# Tuning an antibody Fv against a glutaredoxin

The target is a glutaredoxin from Actinomycetes: MGEIVVYSADWCGDCRRAKAWFRENGVPFTEVDVEHDEVARERAVGIAGGRKNIPVVVLADGTVLVEPTNTQLASAIAVEG

The starting binder is an antibody Fv: VH: QVQLQESGPGLVKPSETLSLTCTVSGFSLSFGAWHWVRQAPGKGLEWLGVIKHYGSTKYNTPFTSRLTISVDTSKNQFSLKLSSVTAADTAVYYCARAGKGDDIHWGQGTLVTVSS VL: EIVLTQSPDFQSVTPKEKVTITCRASQSVENYLHWYQQKPDQSPKLLIKHASELESGIPSRFSGSGSGTDFTLTINSLEAEDAATYYCQQIWTDAWTFGQGTKLEIK

The predicted pose of the binder on its target:
């Protein structure tokens, strides 16, 4: 597995759910806190096509998932391999 | 320093709409999660709902038909409207912010009494 | 909905005694559980975040423990100023829930 990046904020329950799914499935990832880091926040918005929604999940192959469900995470990780 | 202050009428007649505003200072509403919580006299804390900075809301199930939470980023305010109130809606209403490190910042609270 | 059940609802205690308050969650909230102290006519005051992290300015006689579904707030040597109502709160989901509260009074 390559590096997975999760753009998230502390207050975000959907972010906690996604991160918990990665941990439960042994999938390593790097968190980027977007609350007070304007550069990271703007990067996440740009990656999401202008959407401000979080979490934004970037897979190792560059695939972007915005507010993915656990089912969507499972499908995307299985395809990546 | 983040400060939250609730404002609005302290008395509302039954069947009317309760309207409150939370004014935020020391921090921008442009990011974060902004909550309303209430506490009826002698009772516990009851979560009402949240609005996230991008406009999405979640409401506690008993309130889904009566509650609207909205933001006005130009005034750095978020608001609560609760329609069709009864005496059971008499409570202290708090606004609150979930922030960095999961710190929760609370307003001072404002008592709203529903009475004829 | 994640239900939090506190025990006891009420306790009358003597100063200097150890006080233990429990909070049980209907499903795991990991460590996303906060404890509050509330005195009459005041906003809730955060004592402990993430089950066990003591907030700045809170006396060291307060401590928290637990994870998952079972949590405990402990006051090791109660002082008169600790007479208050205590609440647990889960923040695991965006839809917060609170325990029903535990009222402590001084004998």

All structures and binding effects described here come from computation, and none has been measured at the bench. Residues are numbered sequentially along each chain, not by an antibody scheme, and binder residues are marked VH or VL.

The site combines loops with neighboring helices. VH surrounds target W11 and reaches target E35, R41, K52 and N53, while VL meets the helix carrying target G13, D14 and R16. Each step mutates the best design so far, called the parent, and is judged against it.

## Step 1: VH G to L at position 32

VH G32, in CDR-H1, only grazes target W11. Leucine is predicted to leave binding about the same, so the parent stays. The new side chain rests against target W11, which suggests there is room here but little to gain by filling it.

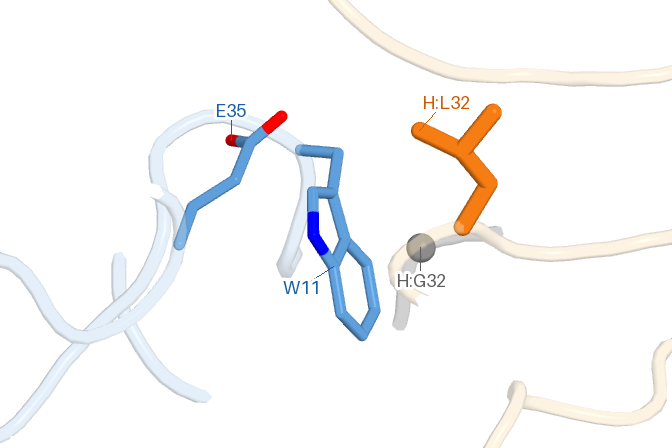
VH G to L at position 32 near target W11 and E35, with the old side chain gray, the new one orange and target residues blue. Dashes in these pictures mark polar contacts in a single prediction; only those that persist from model to model count as bonds in the text.

## Step 2: VH A to M at position 33 and D to N at position 102

VH A33 lies against target W11, and VH D102 forms a salt bridge with target R16. Together, the mutations are predicted to improve binding greatly, and both carry forward.

VH M33 still contacts target W11, while VH N102 only brushes target D10, W11 and R16. VH H53 gains a hydrogen bond to the backbone of target K52. Removing a negative charge near target D10 may outweigh the lost bridge, but this step cannot separate the two mutations.

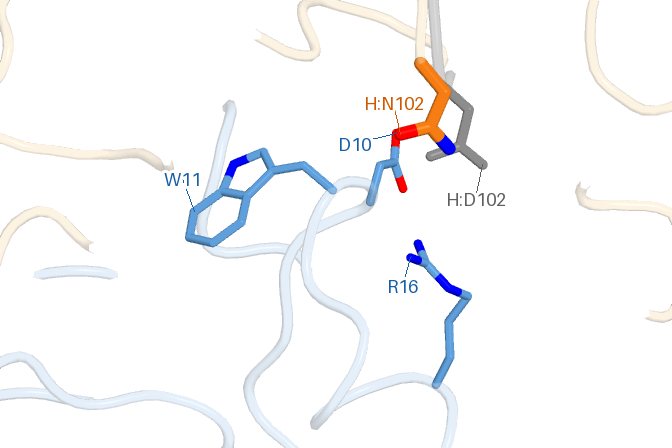
VH D to N at position 102, with target D10, W11 and R16.

## Step 3: VH K to E at position 58; VL E to L at position 30 and D to N at position 94

VH K58 lightly touches target D14, as VL E30 does target A20 and R23. VL D94 hydrogen-bonds to the backbone of target G13, close to the like-charged target D14. Predicted binding improves, making this variant the parent.

VL N94 keeps the backbone bond and adds one to target D14, while VL L30 has no stable contact. Relief of repulsion may help, yet VH E58 brings a new negative charge near target D14, so the cause is uncertain.

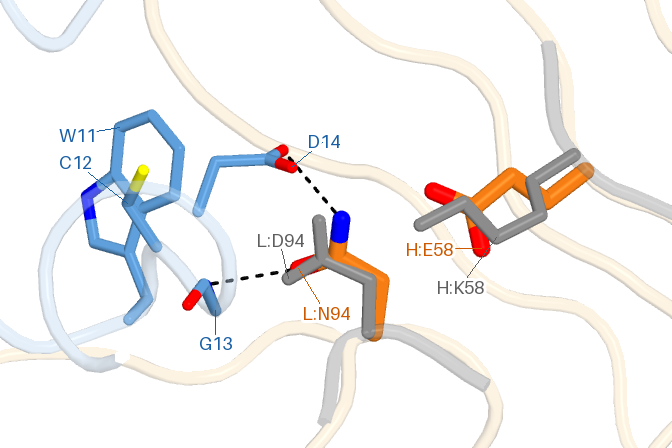
VL D to N at position 94 and VH K to E at position 58, near target G13 and D14.

## Step 4: VH F to K at position 27 and F to Y at position 31; VL I to T at position 91

VH F27 leans on target E35, and VH F31 nestles among target W11, V34, E35 and R41. The VL I91 backbone hydrogen-bonds to target R16. The combination is predicted to impair binding severely and is dropped.

VL T91 preserves the backbone bond, but VH K27 disengages and VH Y31 retains only target E35. Lost aromatic packing in CDR-H1 is a plausible cause.

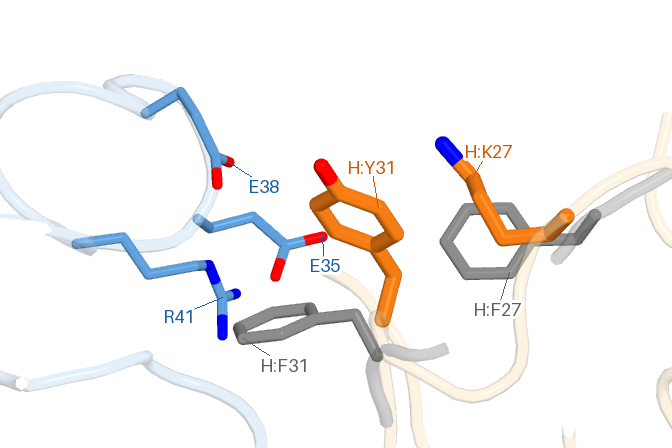
VH F to Y at position 31 and F to K at position 27 near target E35, E38 and R41, with the parent overlaid on the new pose.

## Step 5: VH M to W at position 33 and Y to Q at position 54; VL Y to E at position 32

VH M33 contacts target W11, and VL Y32 lies along target R16. VH Y54 covers target K52 and N53 and hydrogen-bonds to target E67. Modelled binding falls sharply, so the parent stands.

VH W33 touches target W11 and C12, and VL E32 still meets target R16. VH Q54 keeps only target N53. Losing two tyrosine rings, or adding bulk beside target W11, could account for the drop.

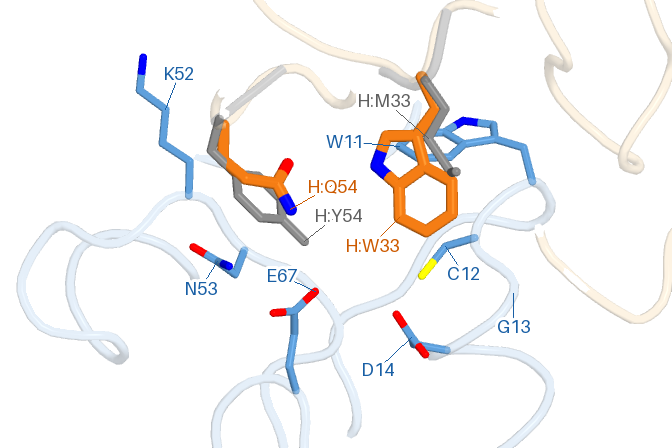
VH Y to Q at position 54 and M to W at position 33, with target W11, C12, K52, N53 and E67.

## Step 6: VH Y to F at position 54; VL Y to L at position 32

These mutations remove the VH Y54 hydroxyl, which can bond to target E67, and the VL Y32 ring beside target R16. They are predicted to impair binding greatly, and neither is kept.

VH F54 touches target N53 and E67 without the hydrogen bond, and VL L32 stays against target R16. Hydrophobic contact alone seems insufficient at one or both positions.

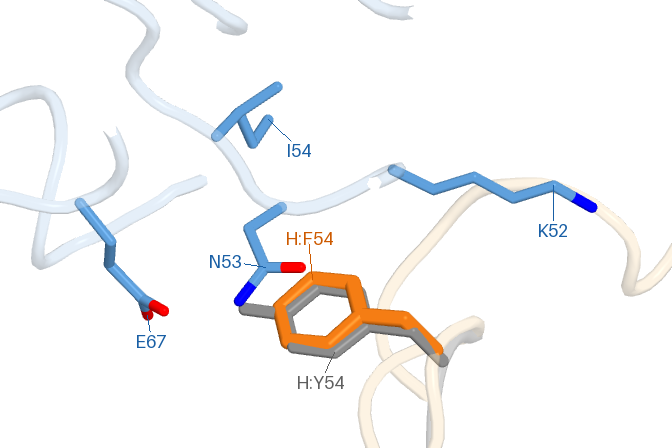
VH Y to F at position 54, with target K52, N53, I54 and E67.

## Step 7: VH A to L at position 98; VL Y to D at position 32

VH A98 sits against target W11, and VL Y32 against target R16. A large predicted loss of binding leaves the parent in place.

VH L98 maintains its contact, and VL D32 forms a salt bridge with target R16. However, the bridge from VH R97 to target E35 disappears, as does a hydrogen bond from VH N102 to the target D10 backbone. A new charge pair apparently need not repay what is lost around it.

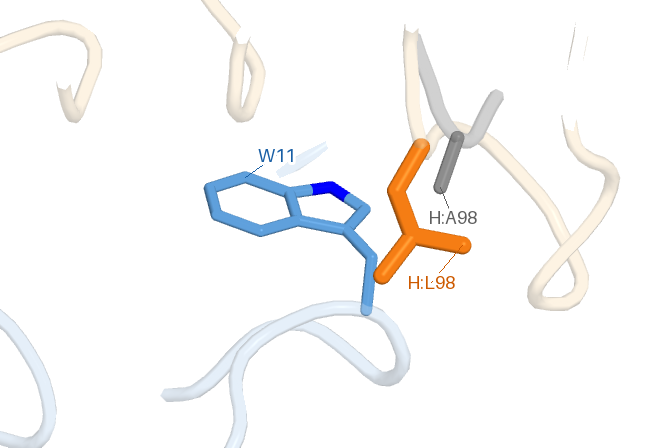
VH A to L at position 98, beside target W11.

## Step 8: VH M to A at position 33

VH M33, which rests on target W11, returns to alanine. This is predicted to improve binding and gives the next parent.

VH A33 still reaches target W11, and VH K52 and H53 now pack there too. A small side chain probably lets these neighbors close in. The result also suggests that the gain in step 2 came from VH N102.

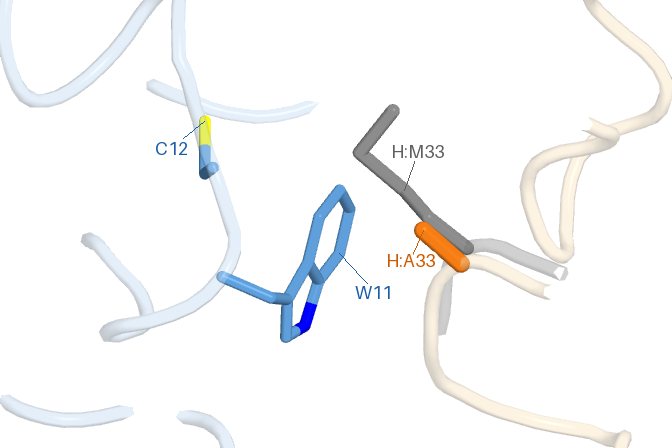
VH M to A at position 33, with target W11 and C12.

## Step 9: VH A to L at position 98

VH A98, in contact with target W11, now changes alone. Predicted binding hardly moves, and alanine stays.

Leucine touches the same target residue, so the extra bulk appears tolerated. Although the parent differs, this points to VL Y to D at position 32 as the likelier problem in step 7.

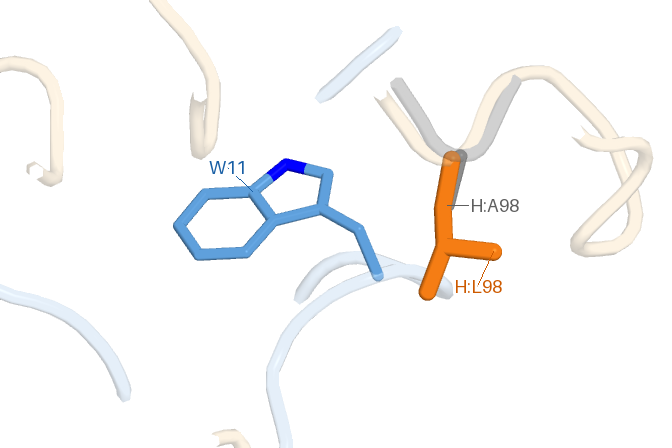
VH A to L at position 98, next to target W11.

## Step 10: VH L to T at position 29; VL T to E at position 93 and N to D at position 94

VH L29 has no lasting target contact, VL T93 skims target R16, and VL N94 bonds to the target G13 backbone. The set is predicted to improve binding, and all three mutations enter the parent.

VL D94 keeps that bond and adds a salt bridge with target R16, while VH T29 and VL E93 gain no contacts. Elsewhere, VH K100 pairs with target D33, and VH K52 loses its bridge to target D14. Better charge matching around target R16 may contribute, though no mutation is isolated.

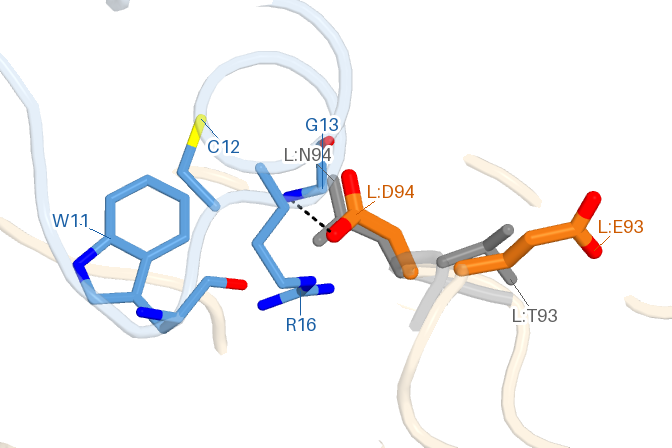
VL N to D at position 94 and T to E at position 93, near target G13 and R16.

## Step 11: VH F to D at position 31, G to F at position 32 and Y to R at position 54

VH F31 fits among target A9, W11, V34, E35 and R41, and VH G32 grazes target W11. VH Y54 engages target K52, N53 and E67. Binding is predicted to suffer badly, and the variant is discarded.

The complex cannot be modelled reliably, so its contacts offer no explanation. Replacing two well-packed rings with charges is one possible cause.

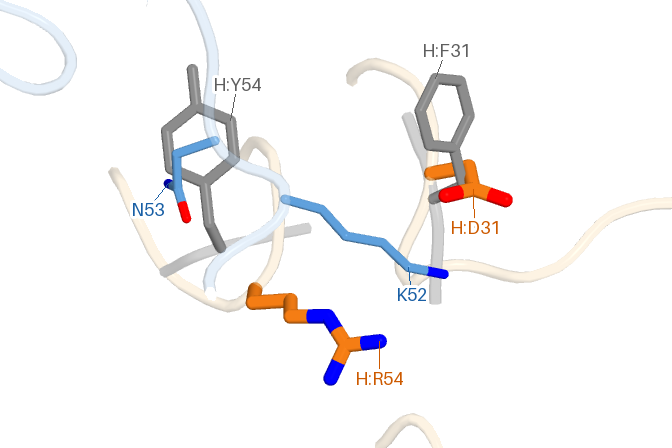
VH F to D at position 31 and Y to R at position 54, with target K52 and N53 and the parent overlaid on the new pose.

## Step 12: VH F to Y at position 31, H to Y at position 53 and Y to L at position 54

VH F31 and Y54 hold the contacts just described. VH H53 touches target W11 and K52, hydrogen-bonding to the latter's backbone. These mutations are predicted to impair binding heavily, so the parent remains.

VH Y31 keeps its packing except on target A9, VH Y53 retains only target W11, and VH L54 only target K52. The lost CDR-H2 hydrogen bonds probably contribute.

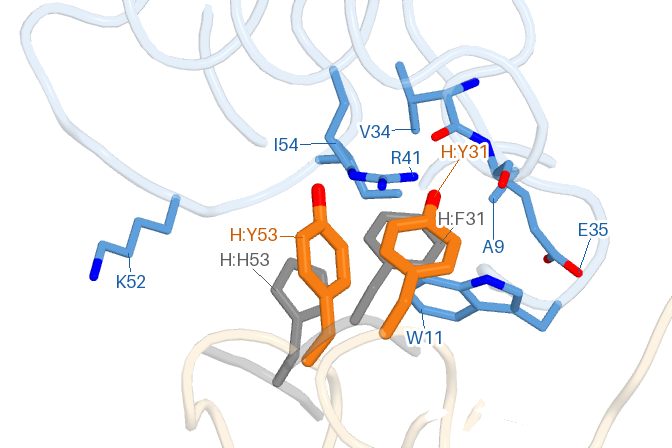
VH F to Y at position 31 and H to Y at position 53, with target A9, W11, V34, E35, R41 and K52.

## Step 13: VH K to T at position 52; VL I to V at position 91 and D to T at position 94

VH K52 lies against target W11. Target R16 bonds to the VL I91 backbone and pairs with VL D94. The variant is predicted to bind far less well and is set aside.

VH T52 and VL V91 preserve their contacts. VL T94 still bonds to target G13 but cannot form the salt bridge, and the bridge from VH K100 to target D33 also goes. Weaker charge pairing may explain part of the loss.

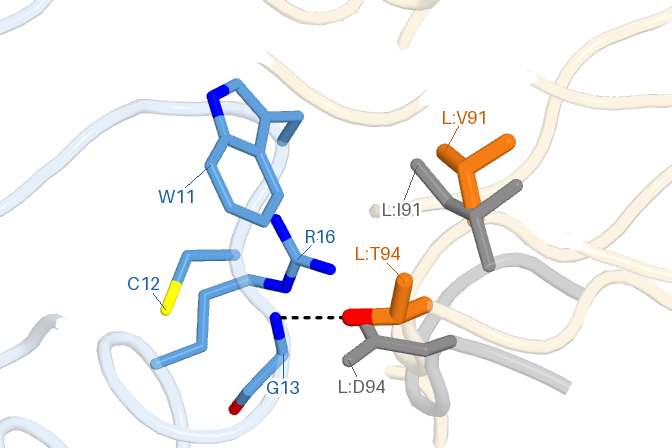
VL D to T at position 94 and I to V at position 91, near target G13 and R16.

## Step 14: VH G to Q at position 32

VH G32 makes only glancing contact with target W11. Glutamine alone is predicted to impair binding greatly, so glycine stays.

VH Q32 packs against target W11 and hydrogen-bonds to target E35, but VH F31 loses target A9 and W11. Since leucine is tolerated in step 1, on an earlier parent, size alone is an unlikely cause. Glutamine may make its contacts at the neighboring ring's expense.

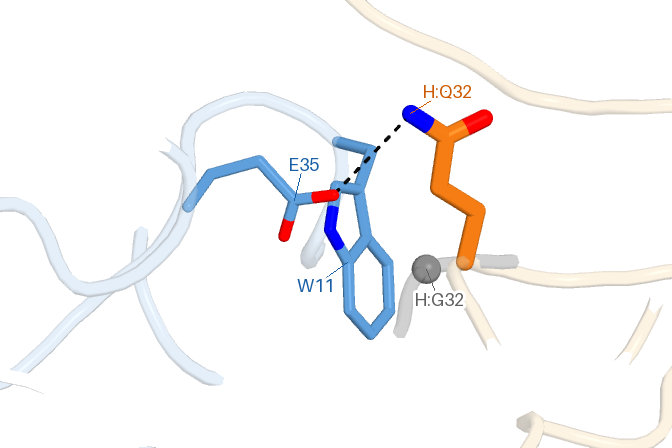
VH G to Q at position 32, with target W11 and E35.

## Step 15: VH G to V at position 32; VL E to Q at position 93 and D to S at position 94

VH G32 brushes target W11, VL E93 brushes target R16, and VL D94 holds target G13 and R16. Computed binding drops steeply, and the parent is retained.

No dependable pose emerges, so the reason is speculative. Branched valine could strain CDR-H1, and the VL mutations remove negative charge near target R16.

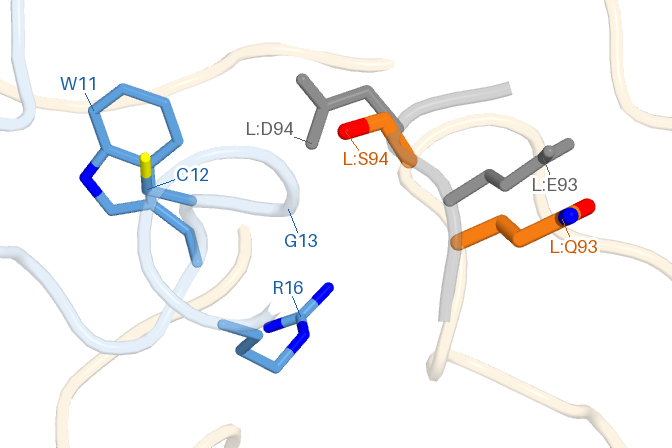
VL D to S at position 94 and E to Q at position 93, with target G13 and R16.

## Step 16: VH F to E at position 31

VH F31 spans target A9, W11, V34, E35 and R41. This single mutation is predicted to impair binding severely and is not kept.

VH E31 finds no stable contact, and VH H53 and Y54 lose their hydrogen bonds to the target. Despite target R41, this patch appears to need a nonpolar ring, which may also steady the adjacent CDR-H2 contacts.

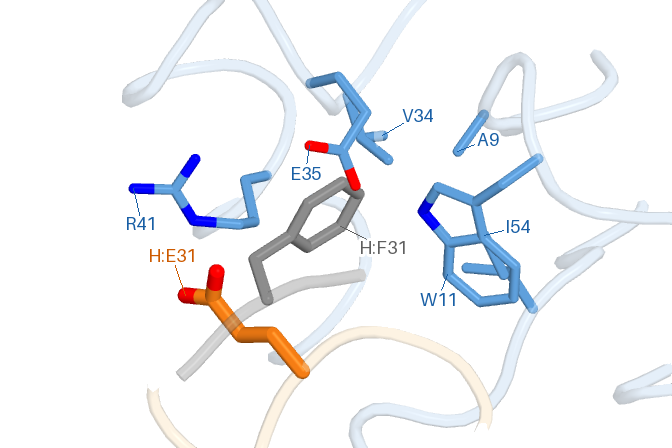
VH F to E at position 31, with target A9, W11, V34, E35 and R41.

## Step 17: VH F to V at position 27, K to R at position 52 and Y to H at position 54

VH F27 contacts target E35 and H36, VH K52 contacts target W11, and VH Y54 contacts target K52, N53 and E67. The prediction is impaired binding, so the parent holds.

VH V27 loses contact, VH R52 scarcely reaches target W11, and VH H54 gives up target E67. Thinner packing at any of the three could be responsible.

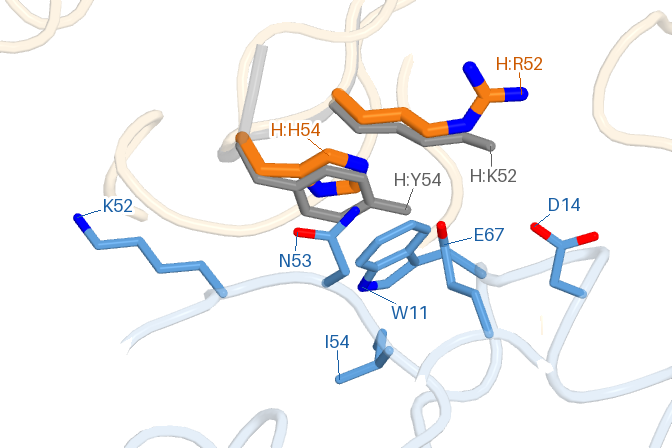
VH Y to H at position 54 and K to R at position 52, with target W11, K52, N53 and E67.

## Step 18: VH N to G at position 102

VH N102 rests on target D10 and hydrogen-bonds to its backbone. Removing the side chain is predicted to impair binding, and asparagine stays.

VH G102 keeps neither interaction. Asparagine therefore seems to offer useful contact as well as the absence of a negative charge.

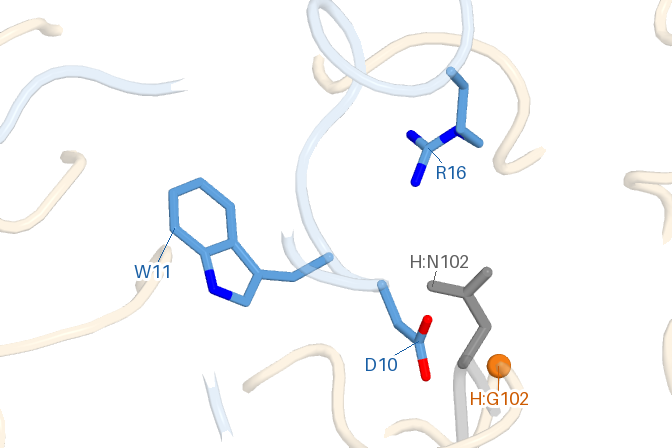
VH N to G at position 102, with target D10, W11 and R16.

## The resulting design

The best-ranked design is the parent from step 10: VH: QVQLQESGPGLVKPSETLSLTCTVSGFSTSFGAWHWVRQAPGKGLEWLGVIKHYGSTEYNTPFTSRLTISVDTSKNQFSLKLSSVTAADTAVYYCARAGKGNDIHWGQGTLVTVSS VL: EIVLTQSPDFQSVTPKEKVTITCRASQSVLNYLHWYQQKPDQSPKLLIKHASELESGIPSRFSGSGSGTDFTLTINSLEAEDAATYYCQQIWEDAWTFGQGTKLEIK

It is predicted to bind far better than the start, from which it differs by VH T29, E58 and N102 and VL L30 and E93.

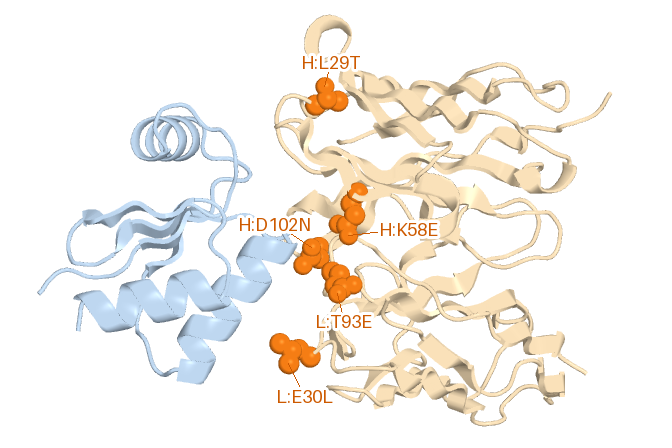
The whole complex, with the target pale blue, the binder pale orange and side chains that differ from the start as orange spheres.

## What this target wants from a binder

The predictions favor aromatic packing around target W11 and the nearby loops. The clearest case is phenylalanine at VH 31. Evidence from combined mutations also supports VH F27, VH H53, VH Y54 with its bond to target E67, and VL Y32 against target R16.

Beside target W11, alanine is preferred at VH 33 and glycine suffices at VH 32, while leucine at VH 32 or 98 brings no predicted gain. Neutral, polar asparagine at VH 102 suits target D10. Target R16 takes backbone hydrogen bonds from VL I91 and W92 and a salt bridge from VL D94, although asparagine at VL 94 also appears in an improved variant. VH R97 and K100 complement target E35 and D33.

The predictions argue against an acid at VH 31, glutamine at VH 32, bulk at VH 33 and glycine at VH 102. They also discourage giving up an established ring contact for a new hydrogen bond or salt bridge.